The target was a DUF4160 domain-containing protein from unclassified Acidobacteriota. Its binding site combined strands bearing aromatic and charged side chains with neighbouring loops and a positively charged stretch of helix.

Target sequence: MPTFVRRGGFEIRIYTLDHPPPHVHVFKAGAILKVDLSTCLVTEIAGDISDRNVRRAERLVAAHAEGLRQEWETLHGQE

Starting minibinder, 77 residues: SRARIERYLRLFRANVADIMQNFNEMMRRRARAAAGLPPPPEDGPDDPPPSDASPAAHMALLREQGQLLLEKIRAEL

Co-folded model of the target and the binder:
Amino acid sequence: MPTFVRRGGFEIRIYTLDHPPPHVHVFKAGAILKVDLSTCLVTEIAGDISDRNVRRAERLVAAHAEGLRQEWETLHGQE
Amino acid sequence: SRARIERYLRLFRANVADIMQNFNEMMRRRARAAAGLPPPPEDGPDDPPPSDASPAAHMALLREQGQLLLEKIRAEL
Repeated sequence: MPTFVRRGGFEIRIYTLDHPPPHVHVFKAGAILKVDLSTCLVTEIAGDISDRNVRRAERLVAAHAEGLRQEWETLHGQE
Repeated sequence: SRARIERYLRLFRANVADIMQNFNEMMRRRARAAAGLPPPPEDGPDDPPPSDASPAAHMALLREQGQLLLEKIRAEL
């Protein structure tokens, strides 16, 4: 599964085998974040990450939100 | 249907491979920190070193993928 966005040590992944509502997984160092694509806010934090990097992840997702939402629909809209 | 089950298996394997690749990278970061080496430049100064919480997070994600696969297969039977 290719990384959709890779920036500053953050890697945003969309998994086709996943649950709605639309979200992405963001990997940073030892952490995995779930970020809702409707709000672009983190809904789940797992692992080691600073509060500053949580906000950076949200901003990165927001900066790519339209493309990420389109890719989610491409991967999941036919299920 | 069989075609959908085969697709789910393919997607499951791809997701697991991706998560395992990240797990291996995280474990290398743990080893680097244990050796007293500075964090990789791309991580930035705000990243804490990976603790036991980081491997647990990856294992939980793998478990979730397994549960998703089983749910999808059951729906096809």

The binder laid two helices across target Tyr15, Leu17, Phe27 and Ile32, while its acidic connecting loop reached target Lys28, Arg52 and Arg56. All structures and binding effects described here were computed, with no experimental measurement. Each step modified the current lead, initially the starting design, and only mutations that improved on it were carried forward.

## Step 1: position 29

The mutation p.Arg29Leu, in the first helix, produced a large predicted loss. Arginine had rested against target Ala29, but with leucine the binder could not be placed reliably. Leucine can also make nonpolar contacts, so arginine's length or charge may have mattered.

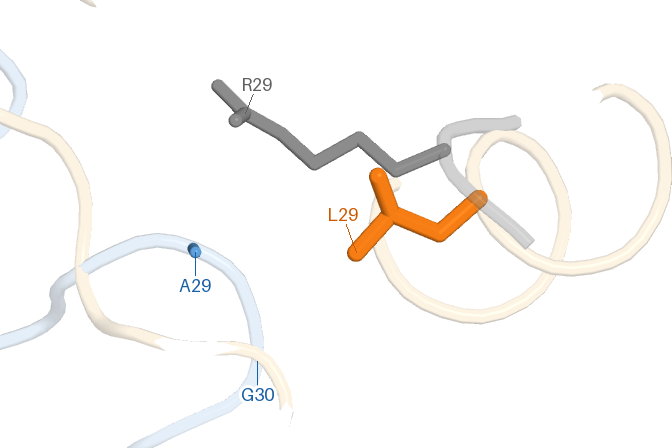
The p.Arg29Leu variant overlaid on the earlier pose near target Ala29 and Gly30, with the old side chain gray, the new one orange and target residues blue. These views use one predicted model apiece and draw its polar contacts as dashes; the description keeps to bonds found in a majority of the models.

## Step 2: position 11

With p.Leu11Asp, in the first helix, the modelled interface improved, and the variant became the current lead. Leucine had simply leaned on target Thr16. Aspartate kept that contact, added a hydrogen bond to the threonine and touched target Leu17. A small acidic side chain apparently suited this partly polar loop.

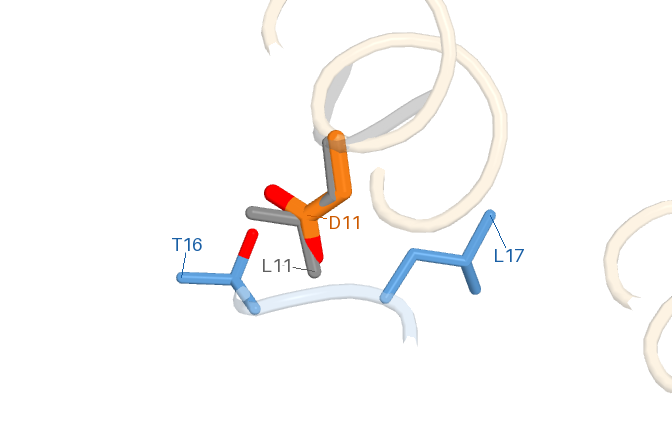
The mutation p.Leu11Asp beside target Thr16 and Leu17.

## Step 3: positions 18 and 29

The first-helix pair p.Asp18Glu/p.Arg29Glu was predicted to impair binding. The longer acid at binder position 18 preserved the salt bridge to target Arg13 but lost the hydrogen bond to target Tyr15. Binder Glu29 gave up arginine's contact with target Ala29. Either mutation could have been responsible.

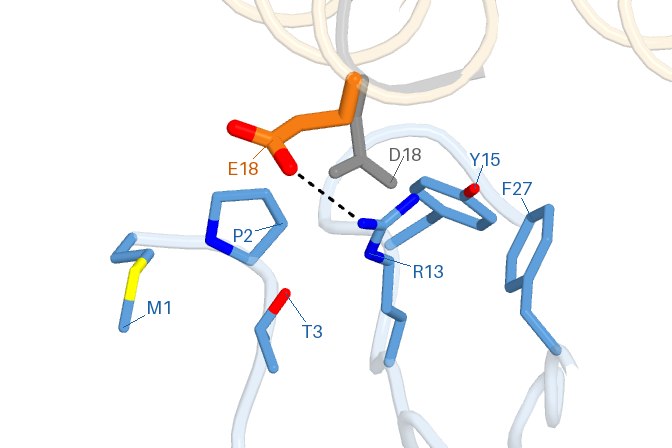
The mutation p.Asp18Glu among target Met1, Pro2, Arg13 and Tyr15.

## Step 4: position 22

Shortening a first-helix side chain with p.Asn22Ser gave a predicted loss. Asparagine had lain against target Phe27 and hydrogen-bonded to target Arg13. Serine retained only the contact with the ring, probably because its hydroxyl could not reach a polar partner.

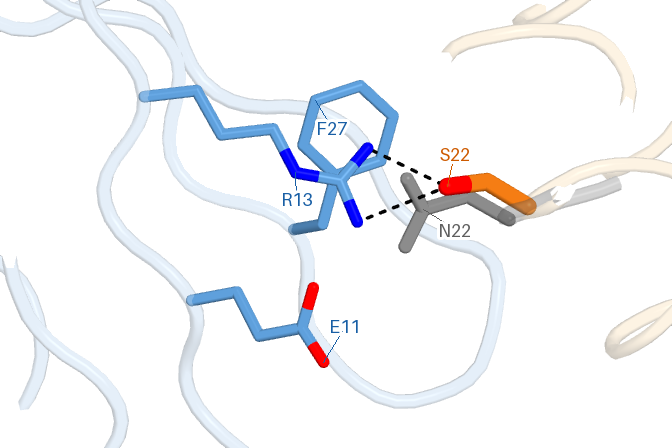
The mutation p.Asn22Ser near target Glu11, Arg13 and Phe27.

## Step 5: position 29

The mutation p.Arg29Ser was expected to hurt. Serine had no lasting contact with target Ala29, and binder Asp46 lost its salt bridges to target Arg52 and Arg56. One possible explanation is that the positive arginine had helped position the binder's own acidic loop.

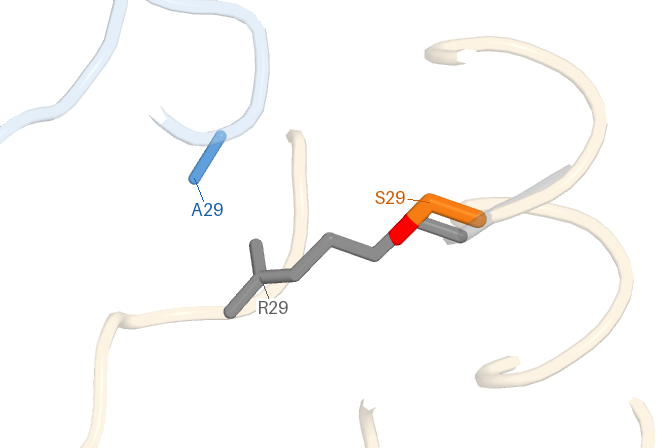
The mutation p.Arg29Ser with target Ala29.

## Step 6: positions 50 and 61

The modelled interface deteriorated sharply with p.Pro50His/p.Leu61Thr. In the binder's loop, proline had only grazed the target, whereas histidine engaged target Ile45, Ile49 and Asp51. In the second helix, threonine lost leucine's contacts with target His25, Phe27 and Ile32, and the binder shifted. Uncovering this largely hydrophobic patch was a plausible cause, but so was removing a proline that stiffened the loop.

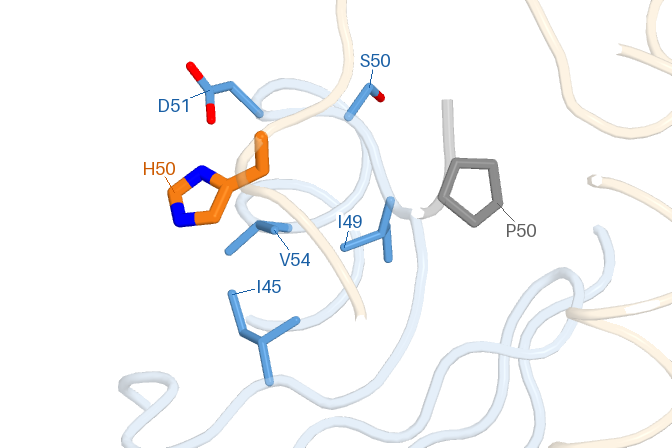
The mutation p.Pro50His near target Ile45, Ile49 and Asp51, with the old binder overlaid on the new pose.

## Step 7: position 69

A large predicted loss followed p.Leu69Asp in the second helix. Leucine had nestled against target Leu17, while the aspartate variant yielded no dependable binding arrangement. Placing a charge against a hydrocarbon side chain probably cost hydration without supplying a polar partner in return.

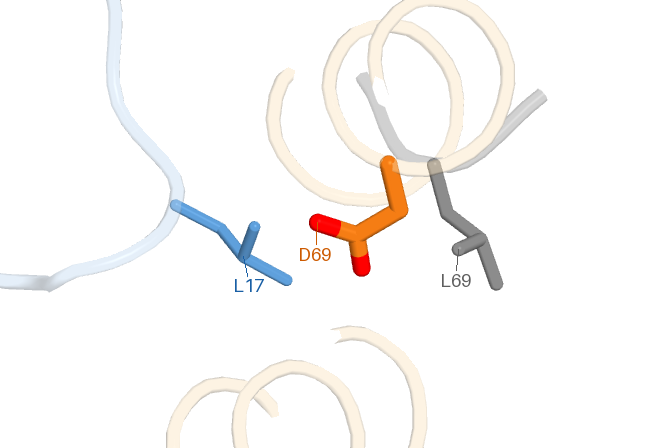
The mutation p.Leu69Asp with target Leu17.

## Step 8: positions 11 and 58

Introducing p.Asp11Phe/p.His58Tyr left predicted binding essentially unchanged, and neither mutation was kept. Phenylalanine touched target Thr16 but could not supply aspartate's hydrogen bond. In the second helix, tyrosine retained histidine's contact with target Ile32, reached Phe27 and hydrogen-bonded to the Gly30 backbone. Gains and losses may have cancelled, although neither mutation was tested alone.

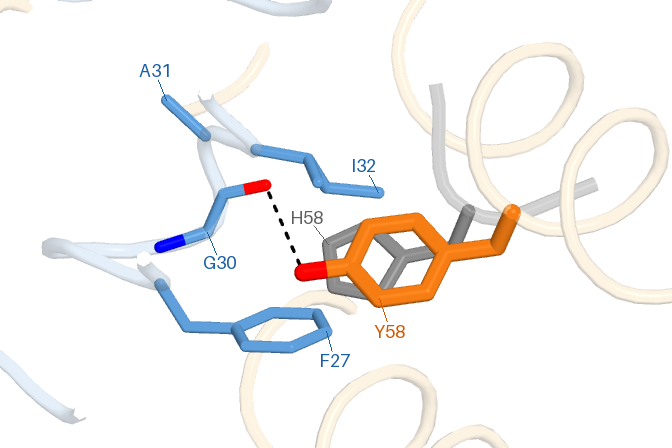
The mutation p.His58Tyr beside target Phe27, Gly30 and Ile32.

## Step 9: position 22

The mutation p.Asn22Gln was predicted to improve binding and joined Asp11 in the current lead. Glutamine stayed against target Phe27 while exchanging the hydrogen bond to target Arg13 for one to Glu11. Binder Ile19 also met target Tyr15. Together with the serine result, this suggested that the position benefited from a polar group with longer reach.

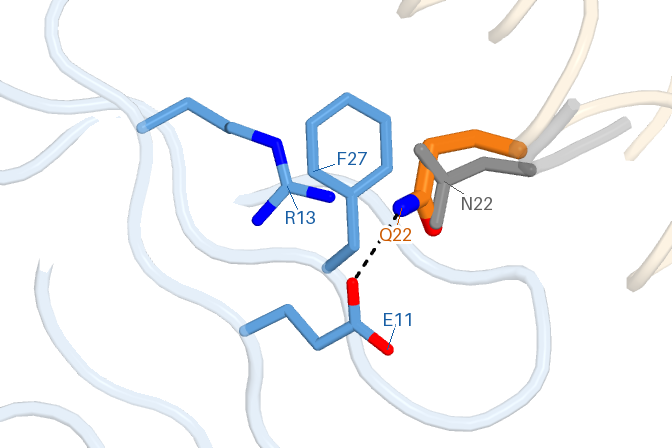
The mutation p.Asn22Gln near target Glu11, Arg13 and Phe27.

## Step 10: positions 15 and 68

Changing both helices with p.Asn15Ile/p.Leu68Asn brought a predicted gain, and both mutations were carried forward. Binder Ile15 gave up a hydrogen bond to the backbone of target Leu17 and settled against target Tyr15 and Leu17. Binder Asn68, replacing a leucine that had only lain along the same loop, hydrogen-bonded to that backbone and to target His19. The positions thus traded polar and nonpolar roles, perhaps matching their surroundings better, though the credit could not be divided.

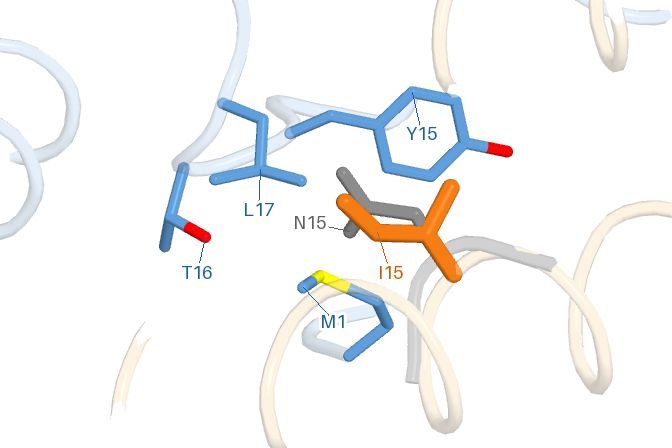
The mutation p.Asn15Ile among target Met1, Tyr15, Thr16 and Leu17.

## Step 11: position 71

Near the end of the second helix, p.Glu71Asp was predicted to be roughly neutral and was not adopted. Glutamate had merely brushed target His19, whereas aspartate sat against it and formed a hydrogen bond. Binder Lys72 also gained a salt bridge to target Glu79. Such polar contacts may add little when they compete with water.

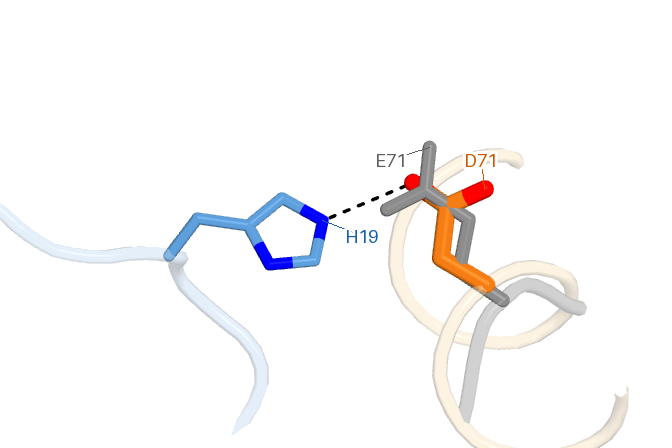
The mutation p.Glu71Asp beside target His19.

## Step 12: positions 32 and 71

The combination p.Arg32Leu/p.Glu71Asp was expected to help and became the current lead. Binder Asp71 again hydrogen-bonded to target His19, while neither residue at position 32, in the first helix, consistently touched the target. Because Asp71 alone had been neutral, the gain appeared to require Leu32, by itself or in combination. The contacts did not explain why.

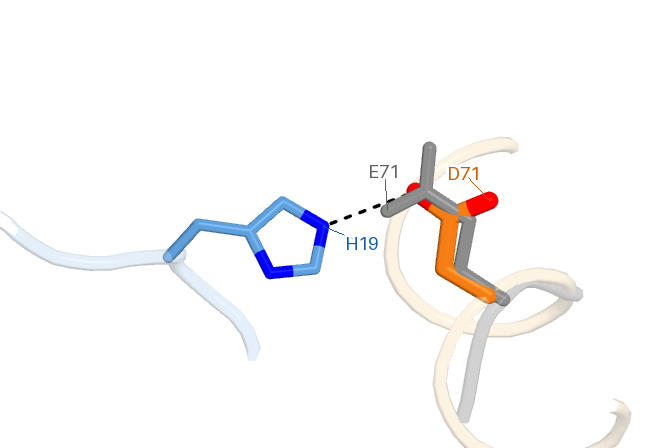
The p.Glu71Asp mutation of this pair with target His19.

## Step 13: positions 18 and 58

Together, p.Asp18Met/p.His58Val were predicted to impair binding severely. Methionine spread over target Met1, Arg13, Tyr15 and Phe27, but sacrificed aspartate's salt bridge to Arg13 and hydrogen bond to Tyr15. Valine touched target Ala46 instead of Gly30 and Ile32. Broader nonpolar contact apparently failed to compensate, although either mutation might have dominated the loss.

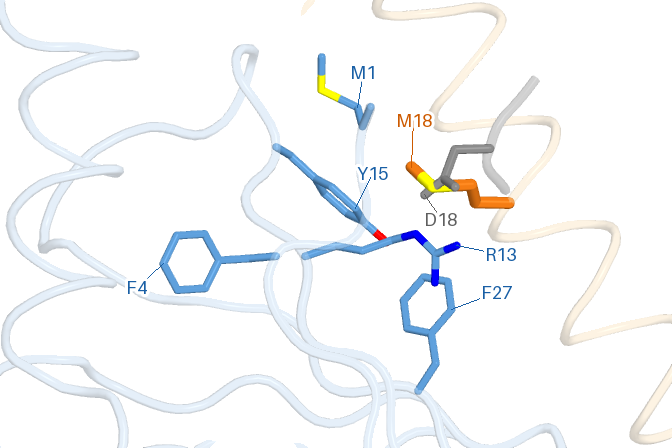
The mutation p.Asp18Met among target Met1, Arg13, Tyr15 and Phe27.

## Step 14: position 29

Tested alone, p.Arg29Glu gave a predicted loss. Glutamate scarcely reached target Ala29, and binder Asp47 lost both its contact with that residue and its salt bridge to target Lys28. As with serine, the effects extended into the binder's acidic loop, consistent with a supporting role for arginine's positive charge.

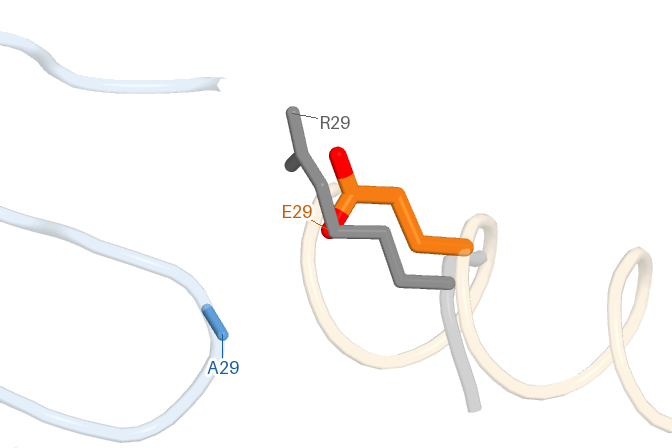
The mutation p.Arg29Glu near target Ala29, with the old binder overlaid on the new pose.

## Step 15: position 68

On restoring the starting residue with p.Asn68Leu, the modelled interface deteriorated greatly. Leucine still touched target Leu17, Asp18 and His19, but asparagine's hydrogen bonds to them disappeared and the binder moved. Leucine may have been tolerable earlier because binder Asn15 had held the Leu17 backbone. With Ile15 in place, neither side chain could do so.

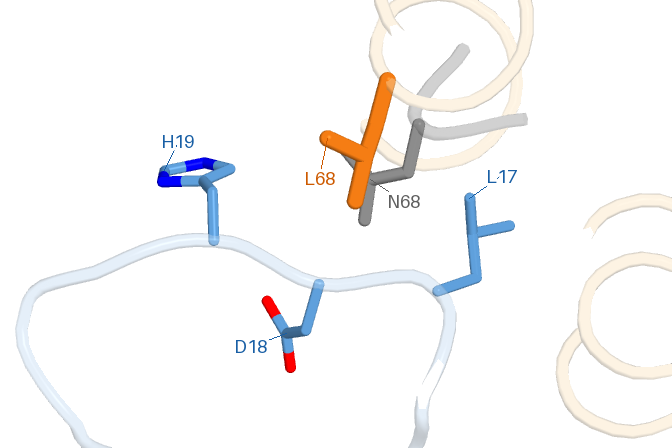
The mutation p.Asn68Leu beside target Leu17, Asp18 and His19.

## Step 16: position 22

The mutation p.Gln22Ile was expected to hurt substantially. Glutamine had combined contact with target Phe27 and a hydrogen bond to target Glu11. The isoleucine variant could not be positioned with confidence, leaving no new contacts to interpret. Its branched, nonpolar side chain was probably a poor neighbour for the charged residues there.

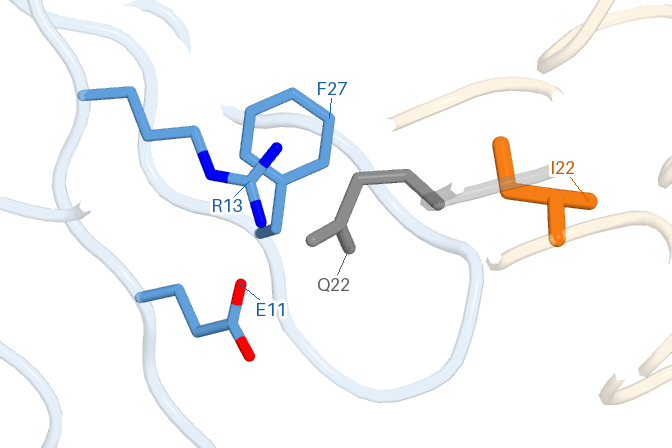
The mutation p.Gln22Ile with target Glu11, Arg13 and Phe27.

## Step 17: position 11

A predicted loss accompanied p.Asp11His. Histidine preserved the hydrogen bond to target Thr16 and the contact with Leu17, so local contacts did not explain the result. Farther away, binder Arg29 and Asp47 parted from target Ala29. Aspartate's advantage may therefore have involved its size or charge, beyond hydrogen bonding.

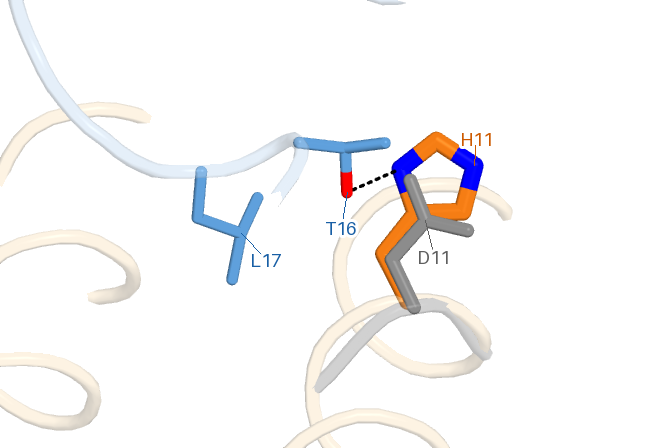
The mutation p.Asp11His beside target Thr16 and Leu17.

## The resulting design

The best design emerged at step 12 and carried p.Leu11Asp/p.Asn15Ile/p.Asn22Gln/p.Arg32Leu/p.Leu68Asn/p.Glu71Asp. It showed a large predicted gain over the start, with a confidently modelled interface.

Final sequence: SRARIERYLRDFRAIVADIMQQFNEMMRRRALAAAGLPPPPEDGPDDPPPSDASPAAHMALLREQGQNLLDKIRAEL

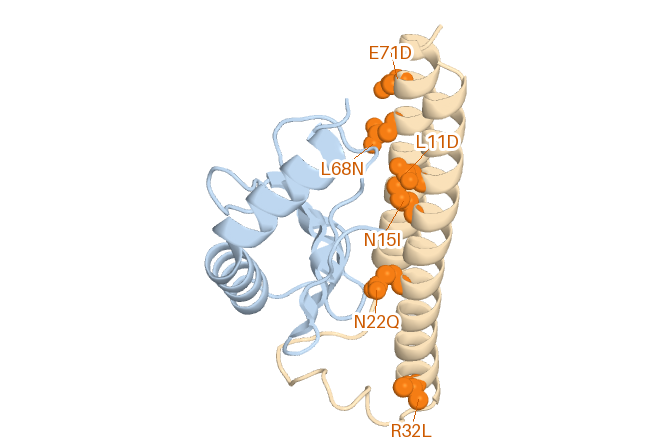
The whole final complex, with the target pale blue, the binder pale orange and side chains that differ from the start as orange spheres.

## What the predictions favored

Around target Leu17, the predictions favored covering the side chain with hydrophobic residues, such as binder Ile15 and Leu69, while binder Asn68 hydrogen-bonded to the backbone and its polar neighbours. A small acid at binder position 11 suited target Thr16.

Across the strands, they favored binder Gln22, whose long amide side chain reached target Glu11 while touching Phe27. The best design also kept binder Asp18 against target Arg13 and Tyr15, a ring at binder position 58, and hydrophobic Leu61 over target Phe27 and Ile32, although these positions were changed only in pairs. Binder Arg29 outperformed every replacement, perhaps by supporting the acidic loop that faced the target's basic residues. Binder Leu32 and Asp71 were favored together, for unclear reasons.

The changes to avoid, by these predictions, were an acid at binder position 69, a nonpolar side chain at 22 or, alongside Ile15, at 68, a very short one at 22, and removal of the arginine at 29.